The binder covers a surface of the transcriptional regulator HTH-type FeoC domain-containing protein from Pararhodospirillum that comprises the amino terminus, a short loop and one face of the helix following that loop.

Target sequence: MILQRLKTTLRTRREASLGDLSREMEAAPEAVETMLDHWIARGQVEKRAPACSKSGCSCGKKTDGALYVWTGT

Starting binder, an 88-residue minibinder: NFSEKVVDRIAREVARQIRPYVEEFLDYFREDIKEFERFVAKFVRRVVIKVLRENGLPLEKKLINRASRRVRRRVYKRNGHRLKKIFN

A model of the two together, with the target as the first chain:
Amino acid sequence: MILQRLKTTLRTRREASLGDLSREMEAAPEAVETMLDHWIARGQVEKRAPACSKSGCSCGKKTDGALYVWTGT
Amino acid sequence: NFSEKVVDRIAREVARQIRPYVEEFLDYFREDIKEFERFVAKFVRRVVIKVLRENGLPLEKKLINRASRRVRRRVYKRNGHRLKKIFN
């Protein structure tokens, strides 16, 4: 079930970009965004700006989208 | 401003793209029709905007709203049996 799979994946990873989640779920970014918004409204997920300005390994491209962070238990 | 033909073409394409997801969403929200409706409204609007961009059409509020309503009508018509069960 895609909603449960996505929730579990994000909980396990703690954070992931929209692009990473879309690729892993094999689902349209629009579907993934909407599912994530559902949990954001419930206080379980936070949406953050892409962290591409930080030094470090490639955070993907700007097209990977926002970072989503699991903030629930 | 926009003809019914344009609205209907966009709505058909969006309905086609979202069809693989609708059954899973119905199952997930099966006990909360208001949440299903809220979720689908957001999802449909996002896909309408995507399809408008892909077709070089303006992202005008009236067009987005008309196309979104048309898509939601198609979703509910196609899934009416299951939605009637949830509604009751």
């Amino acid at each position: 079930m895609i909603l449960q799979r996505l929730k579990t994946t994000l909980r396990t990873r703690r954070e992931a970009s929209l692009g990473d989640l879309s690729r892993e779920m094999e689902a349209a970014p629009e579907a993934v965004e909407t599912m994530l918004d559902h949990w954001i409204a419930r206080g379980q997920v936070e949406k953050r700006a892409p962290a591409c300005s930080k030094s470090g390994c490639s955070c993907g491209k700007k097209t990977d989208g926002a970072l989503y962070v699991w903030t629930g238990t | 401003n926009f003809s019914e033909k344009v609205v209907d073409r966009i709505a058909r394409e969006v309905a086609r793209q979202i069809r693989p997801y609708v059954e899973e969403f119905l199952d997930y929200f099966r006990e909360d029709i208001k949440e299903f409706e809220r979720f689908v409204a957001k999802f449909v609007r996002r896909v309408v905007i995507k399809v408008l961009r892909e077709n070089g059409l303006p992202l005008e509020k009236k067009l987005i709203n008309r196309a979104s309503r048309r898509v939601r009508r198609r979703v509910y018509k196609r899934n009416g049996h299951r939605l009637k069960k949830i509604f009751n």

The target offers nonpolar side chains at Met1, Ile2, Leu3, Ala27, Ala31 and Met35, alongside Thr34, His38 and the acidic Glu30, Glu33 and Asp37. The binder's first helix lies mainly against the amino terminus and the loop, while its second runs along the target helix. All structures and changes in binding described here come from computation, not measurement. Each trial is compared with the baseline, the best design up to that point.

## Trial 1: Phe29Trp and Glu35Met

Phe29Trp with Glu35Met likely disfavors complex formation. In the binder's first helix, Trp29 keeps the contact Phe29 makes with target His38 and also reaches target Leu3. In the second helix, Met35 rests against His38, which Glu35 only grazes. However, binder Phe39 loses its own contact with that histidine, so the new side chains may be displacing an existing partner. The starting design remains the baseline.

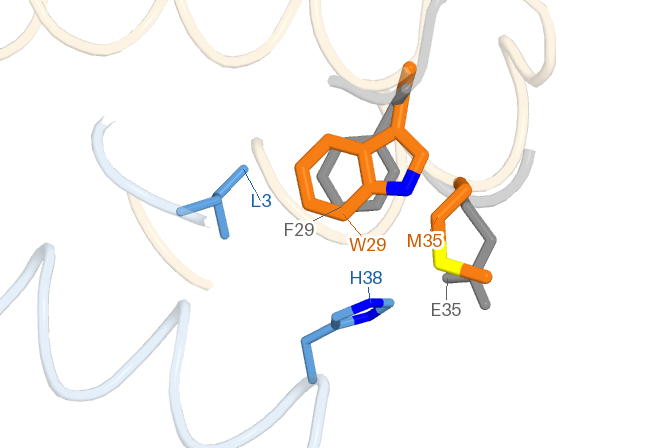
Phe29Trp and Glu35Met beside target Leu3 and His38, with old side chains in gray, new ones in orange and target residues in blue. Here and below, any dashes link polar atoms that lie close in one sampled model; the text goes by what most predictions agree on, which may be fewer bonds.

## Trial 2: Tyr28Leu and Phe39Ser

If Tyr28Leu and Phe39Ser are applied, binding is predicted to go down. Leu28 keeps the tyrosine's contact with target Leu3 and trades Met1 for Met35, while binder Glu24 gains contacts with target Met1 and Leu3. Phe39 lies across target Thr34, Met35 and His38, but the small, polar serine only brushes Thr34. Uncovering this patch is a plausible cost, although the two effects cannot be separated. Neither substitution is kept.

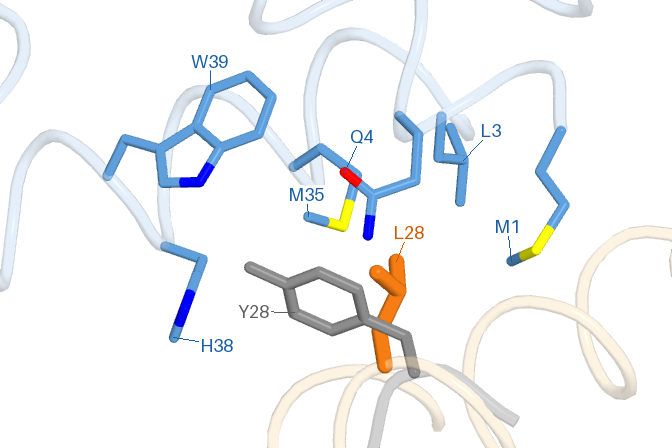
Tyr28Leu with nearby target residues, including Met1, Leu3 and Met35.

## Trial 3: Phe39Tyr and Lys50His

With Phe39Tyr and Lys50His, the binder is expected to hold the target much more loosely. Tyr39 still meets target Thr34 and His38, but exchanges Met35 for Asp37 and hydrogen bonds to the backbone of Asp37 and His38. His50, in the second helix, touches target Glu30 as lysine does and adds a hydrogen bond. The new bonds evidently do not compensate: the hydroxyl may draw the ring away from nonpolar Met35, and histidine offers Glu30 less positive charge. The baseline stands.

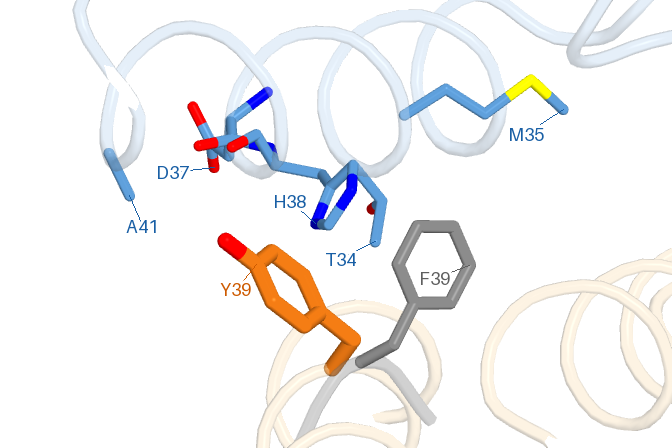
Phe39Tyr among target Thr34, Met35, Asp37 and His38.

## Trial 4: Tyr28Phe and Phe29Leu

The Tyr28Phe, Phe29Leu variant, modelled with the target, is seemingly a weaker binder. Phe28 retains target Leu3 but loses Met1, and Leu29 scarcely reaches target His38, which binder Glu35 now leans against. Both substitutions preserve hydrophobic character, yet each gives up some reach, which may explain the decline. Both are dropped.

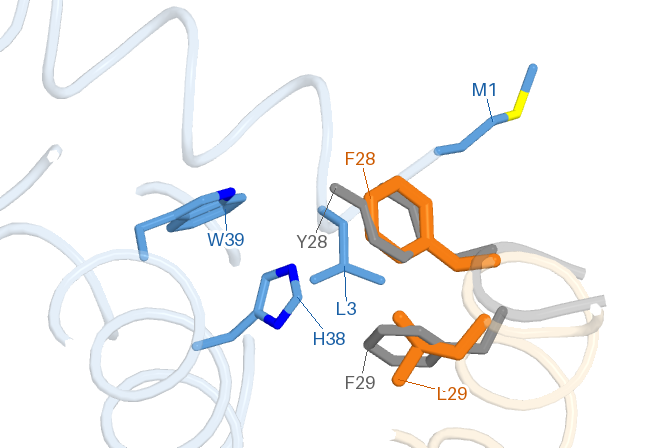
Tyr28Phe and Phe29Leu near target Met1, Leu3 and His38.

## Trial 5: Phe29Ile and Phe43Pro

For Phe29Ile with Phe43Pro, the prediction is severely impaired binding. The variant has no reliable placement on the target, so its contacts cannot be read. In the baseline, Phe29 meets target His38, and Phe43 covers target Glu30, Ala31 and Thr34. Proline removes that broad ring and a backbone hydrogen bond donor from the middle of the second helix, making it the likelier culprit, though isoleucine may contribute. The baseline is unchanged.

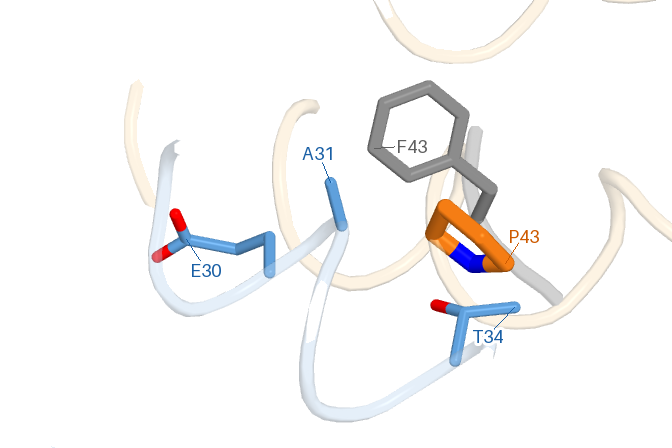
Phe43Pro beside target Glu30, Ala31 and Thr34, with the variant laid onto the earlier design's pose.

## Trial 6: Asp27Leu and Tyr28Asp

Asp27Leu with Tyr28Asp likely favors complex formation. Leu27, like the aspartate before it, only skims target Met1. Asp28 preserves the tyrosine's contacts with Met1 and Leu3 and adds hydrogen bonds to the backbone of target Ile2 and Leu3. Nearby, binder Phe25 shifts from Leu3 to Ile2, and Phe29 picks up Leu3.

Backbone NH groups at the start of a helix lack partners within that helix, and a short carboxylate suits them well. Asp28 probably caps the target's first helix in this way, which neither leucine nor phenylalanine could do, although Leu27 may share the credit. Both substitutions enter the baseline.

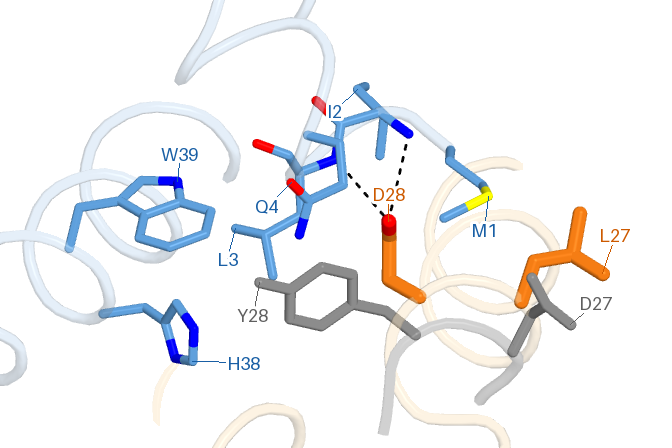
Tyr28Asp and Asp27Leu at the target's amino terminus, including Met1, Ile2 and Leu3.

## Trial 7: Glu24Ser and Val75Ile

If Glu24Ser and Val75Ile are added, binding is expected to go up. Ser24, in the first helix, touches target Ile2 and hydrogen bonds to its backbone just as glutamate does. Position 75, in the third helix, has no lasting target contact with either side chain. Elsewhere, binder Lys50 gains a salt bridge with target Glu30, and binder Glu35 loses a hydrogen bond to target His38.

Serine may make the same bond with less flexibility to surrender and less charge repulsion beside Asp28, while isoleucine could affect the binder's own packing. The contacts do not settle which matters. Both are carried into the new baseline.

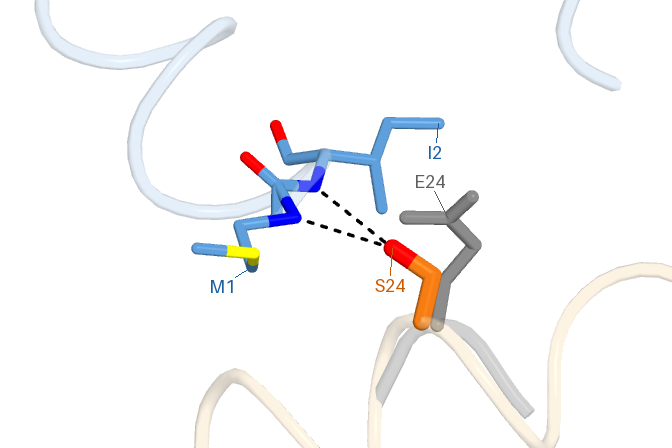
Glu24Ser next to target Met1 and Ile2.

## Trial 8: Phe39Met and Pro58Glu

Given Phe39Met and Pro58Glu, the binder is predicted to grip the target far more loosely. Met39 meets the same target residues as phenylalanine, Thr34, Met35 and His38, and binder Glu35 regains its hydrogen bond to His38. Position 58 sits in a loop and stays clear of the target. The contacts leave the loss unexplained, though a flexible chain may fill the patch less well than a flat ring, and removing proline may loosen the loop. Neither is retained.

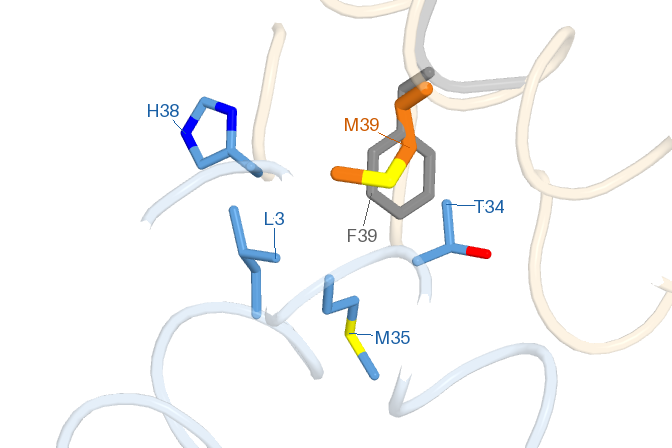
Phe39Met against target Leu3, Thr34, Met35 and His38.

## Trial 9: Phe43Leu and Arg46Lys

The modelled Phe43Leu, Arg46Lys variant appears to be a much weaker binder. Leu43 still touches target Glu30, Ala31 and Thr34, but with a smaller surface. Lys46, a turn further along the second helix, keeps arginine's salt bridges to target Glu33 and Asp37 while losing the hydrogen bond to Thr34. Arginine's branched head can serve several partners at once, so charge alone may be insufficient here. Either substitution could account for the drop, and the baseline holds.

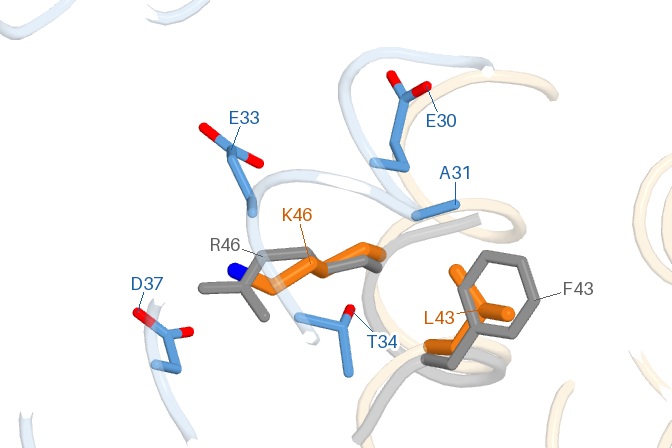
Arg46Lys and Phe43Leu facing target Glu30, Ala31, Glu33, Thr34 and Asp37.

## Trial 10: Phe39Met and Lys77Arg

Computation for Phe39Met with Lys77Arg gives greatly impaired binding. Met39 keeps the contacts with target Thr34, Met35 and His38 and also extends to Leu3. Neither lysine nor arginine at position 77, in the third helix, steadily engages the target. Reaching an extra residue does not rescue the variant, which suggests that fit matters more than reach. The pair is discarded.

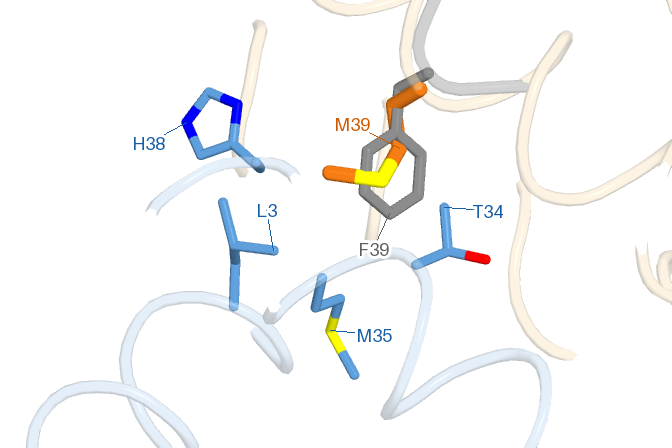
Phe39Met with target Leu3, Thr34, Met35 and His38.

## Trial 11: Phe39Met and Ile86Val

Phe39Met with Ile86Val likely works against complex formation. Met39 again takes over phenylalanine's contacts with target Thr34, Met35 and His38. Position 86, near the end of the third helix, has no persistent target contact before or after. The decline is milder than in the earlier Phe39Met trials, for reasons the contacts do not reveal. The baseline keeps Phe39 and Ile86.

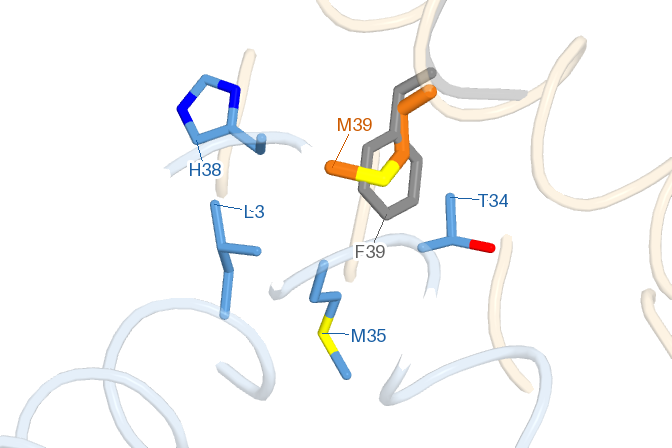
Phe39Met near target Leu3, Thr34, Met35 and His38.

## Trial 12: Phe39Met and Lys62Arg

With Phe39Met and Lys62Arg in place, predicted binding falls. Met39 has the same target partners as the ring it replaces, and position 62, in the third helix, remains off the interface. Binder Glu35 now rests on target His38 and hydrogen bonds to it, without offsetting the loss. The recurring decline with different companion substitutions increasingly points to methionine. Neither change is adopted.

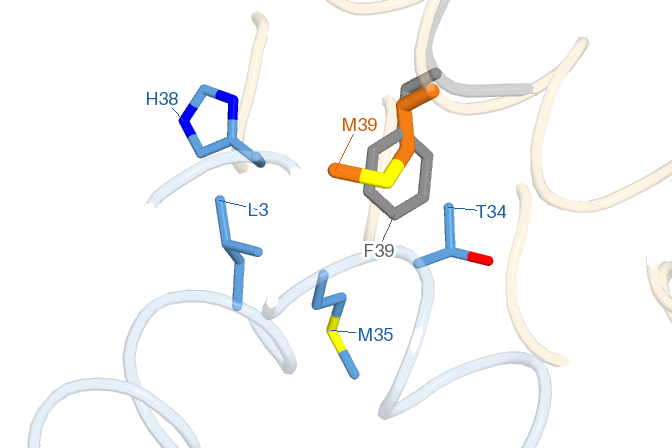
Phe39Met alongside target Leu3, Thr34, Met35 and His38.

## Trial 13: Leu27Tyr and Lys50Glu

Carrying Leu27Tyr and Lys50Glu, the binder is expected to attach more loosely. Tyr27 lies against target Met1, as Leu27 does in the current baseline. Glu50 still touches target Glu30, but replaces lysine's salt bridge with a close approach of two negative charges. Binder Phe39 also loses target His38. Repulsion is the most direct explanation, though a cost from tyrosine is not excluded. The baseline stays as it is.

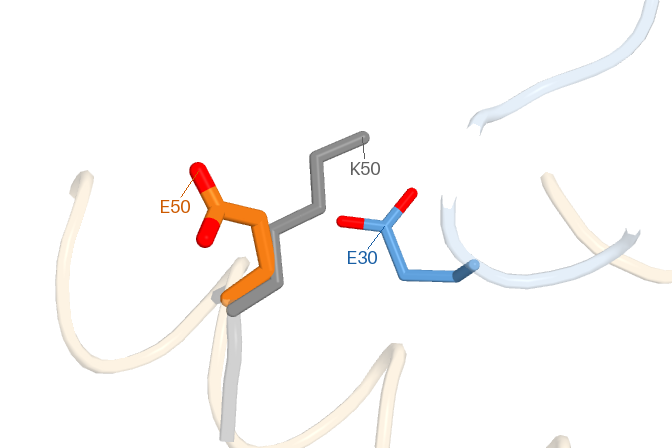
Lys50Glu opposite target Glu30.

## Trial 14: Phe43Arg and Val47Thr

In the model, the Phe43Arg, Val47Thr variant looks far weaker as a binder, and no dependable bound arrangement emerges. In the baseline, Phe43 covers target Glu30, Ala31 and Thr34, and Val47, a turn away, also rests on Glu30. Although Glu30 is acidic, these positions probably need to shield its carbon chain and the adjacent alanine, a task poorly suited to charged or polar groups. Both substitutions are set aside.

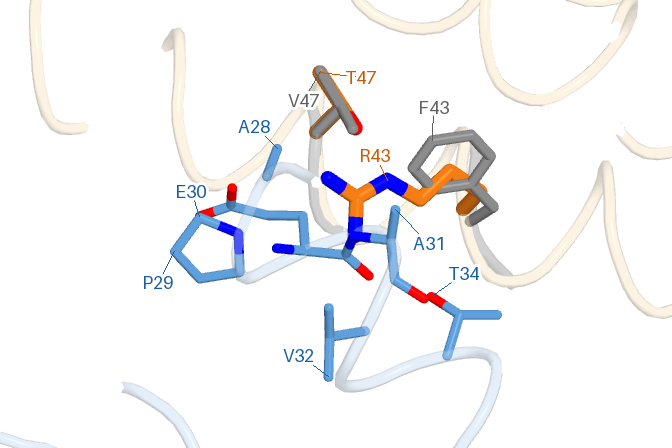
Phe43Arg and Val47Thr near target Glu30, Ala31 and Thr34, with the variant superimposed on the earlier design's pose.

## Trial 15: Phe39Met and Arg74Leu

The computed result for Phe39Met with Arg74Leu is sharply impaired binding. Met39 keeps target Thr34, Met35 and His38, and binder Glu35 again touches and hydrogen bonds to His38. Position 74, in the third helix, makes no sustained target contact in either form. Phe39Met is never tested alone, but its losses with every companion suggest that the patch prefers phenylalanine's rigid face. The baseline is retained.

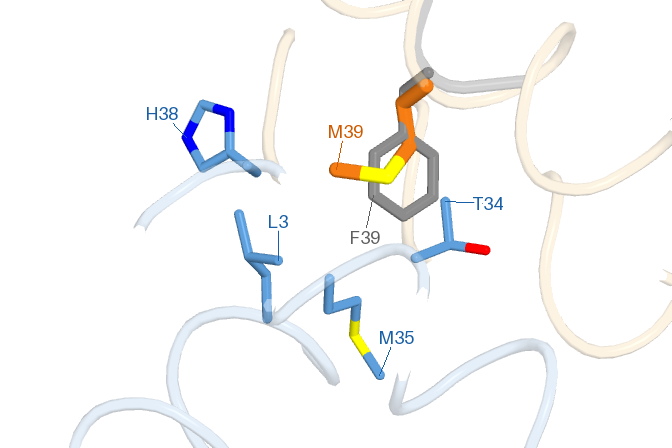
Phe39Met facing target Leu3, Thr34, Met35 and His38.

## Trial 16: Phe43Val and Lys50Arg

Phe43Val with Lys50Arg likely disfavors complex formation strongly. Val43 keeps target Ala31 and Thr34 but falls short of Glu30, while Arg50 preserves lysine's contact and salt bridge with Glu30. Binder Phe39 loses target His38, and binder Arg46 loses its salt bridge to target Glu33. The smaller valine may unsettle the seating of the second helix, though arginine's share is unknown. Neither substitution is kept.

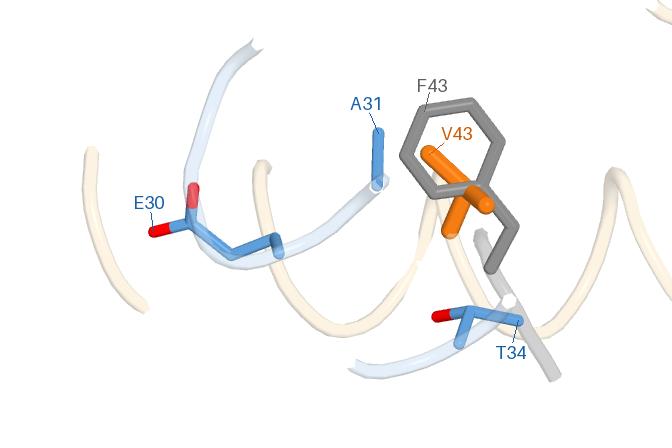
Phe43Val beside target Glu30, Ala31 and Thr34.

## The resulting design

The best design overall is the baseline from trial 7, carrying Glu24Ser, Asp27Leu, Tyr28Asp and Val75Ile. It is predicted to bind better than the starting design, with a confidently modelled interface.

Final sequence: NFSEKVVDRIAREVARQIRPYVESFLLDFREDIKEFERFVAKFVRRVVIKVLRENGLPLEKKLINRASRRVRRRIYKRNGHRLKKIFN

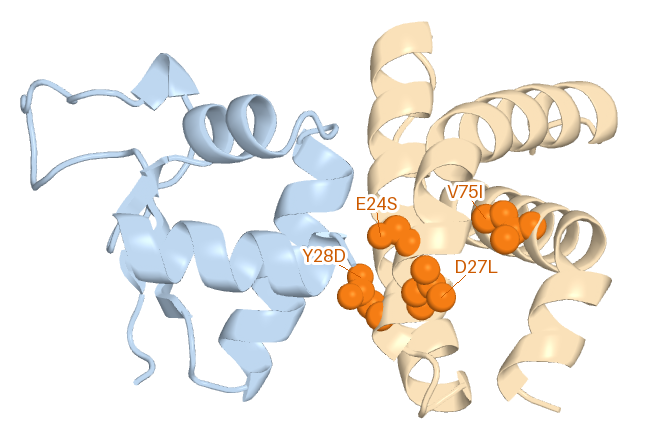
The whole final complex, with the target in pale blue, the binder in pale orange and side chains that differ from the start as orange spheres.

## What this target wants from a binder

At the target's amino terminus, the predictions favor short polar side chains that hydrogen bond to the backbone: binder Ser24 for Ile2, and Asp28 for Ile2 and Leu3. Nonpolar contacts surround them, with binder Leu27 on Met1, Phe25 on Ile2 and Met35, and Phe29 on Leu3 and His38. Binder Tyr21, never varied, covers target Ala27 and Ala31 and bonds to the backbone of Ala28.

Along the target helix, the predictions favor phenylalanine at binder positions 39 and 43, together covering Glu30, Ala31, Thr34, Met35 and His38, with nonpolar Val47 beside them. The acidic edge suits binder Arg46, which engages Glu33, Asp37 and Thr34, and Lys50, which pairs with Glu30. At the far end, binder Glu35 forms a salt bridge with target Arg42.

The predictions argue against smaller, more flexible or more polar replacements for Phe39 and Phe43, proline within the second helix, and negative charge facing Glu30. Even conservative replacements at 29, 46 and 50 appear only in variants with weaker predicted binding. Because every trial pairs two substitutions, these preferences are inferences, firmest at 39 and 43, where the pattern repeats.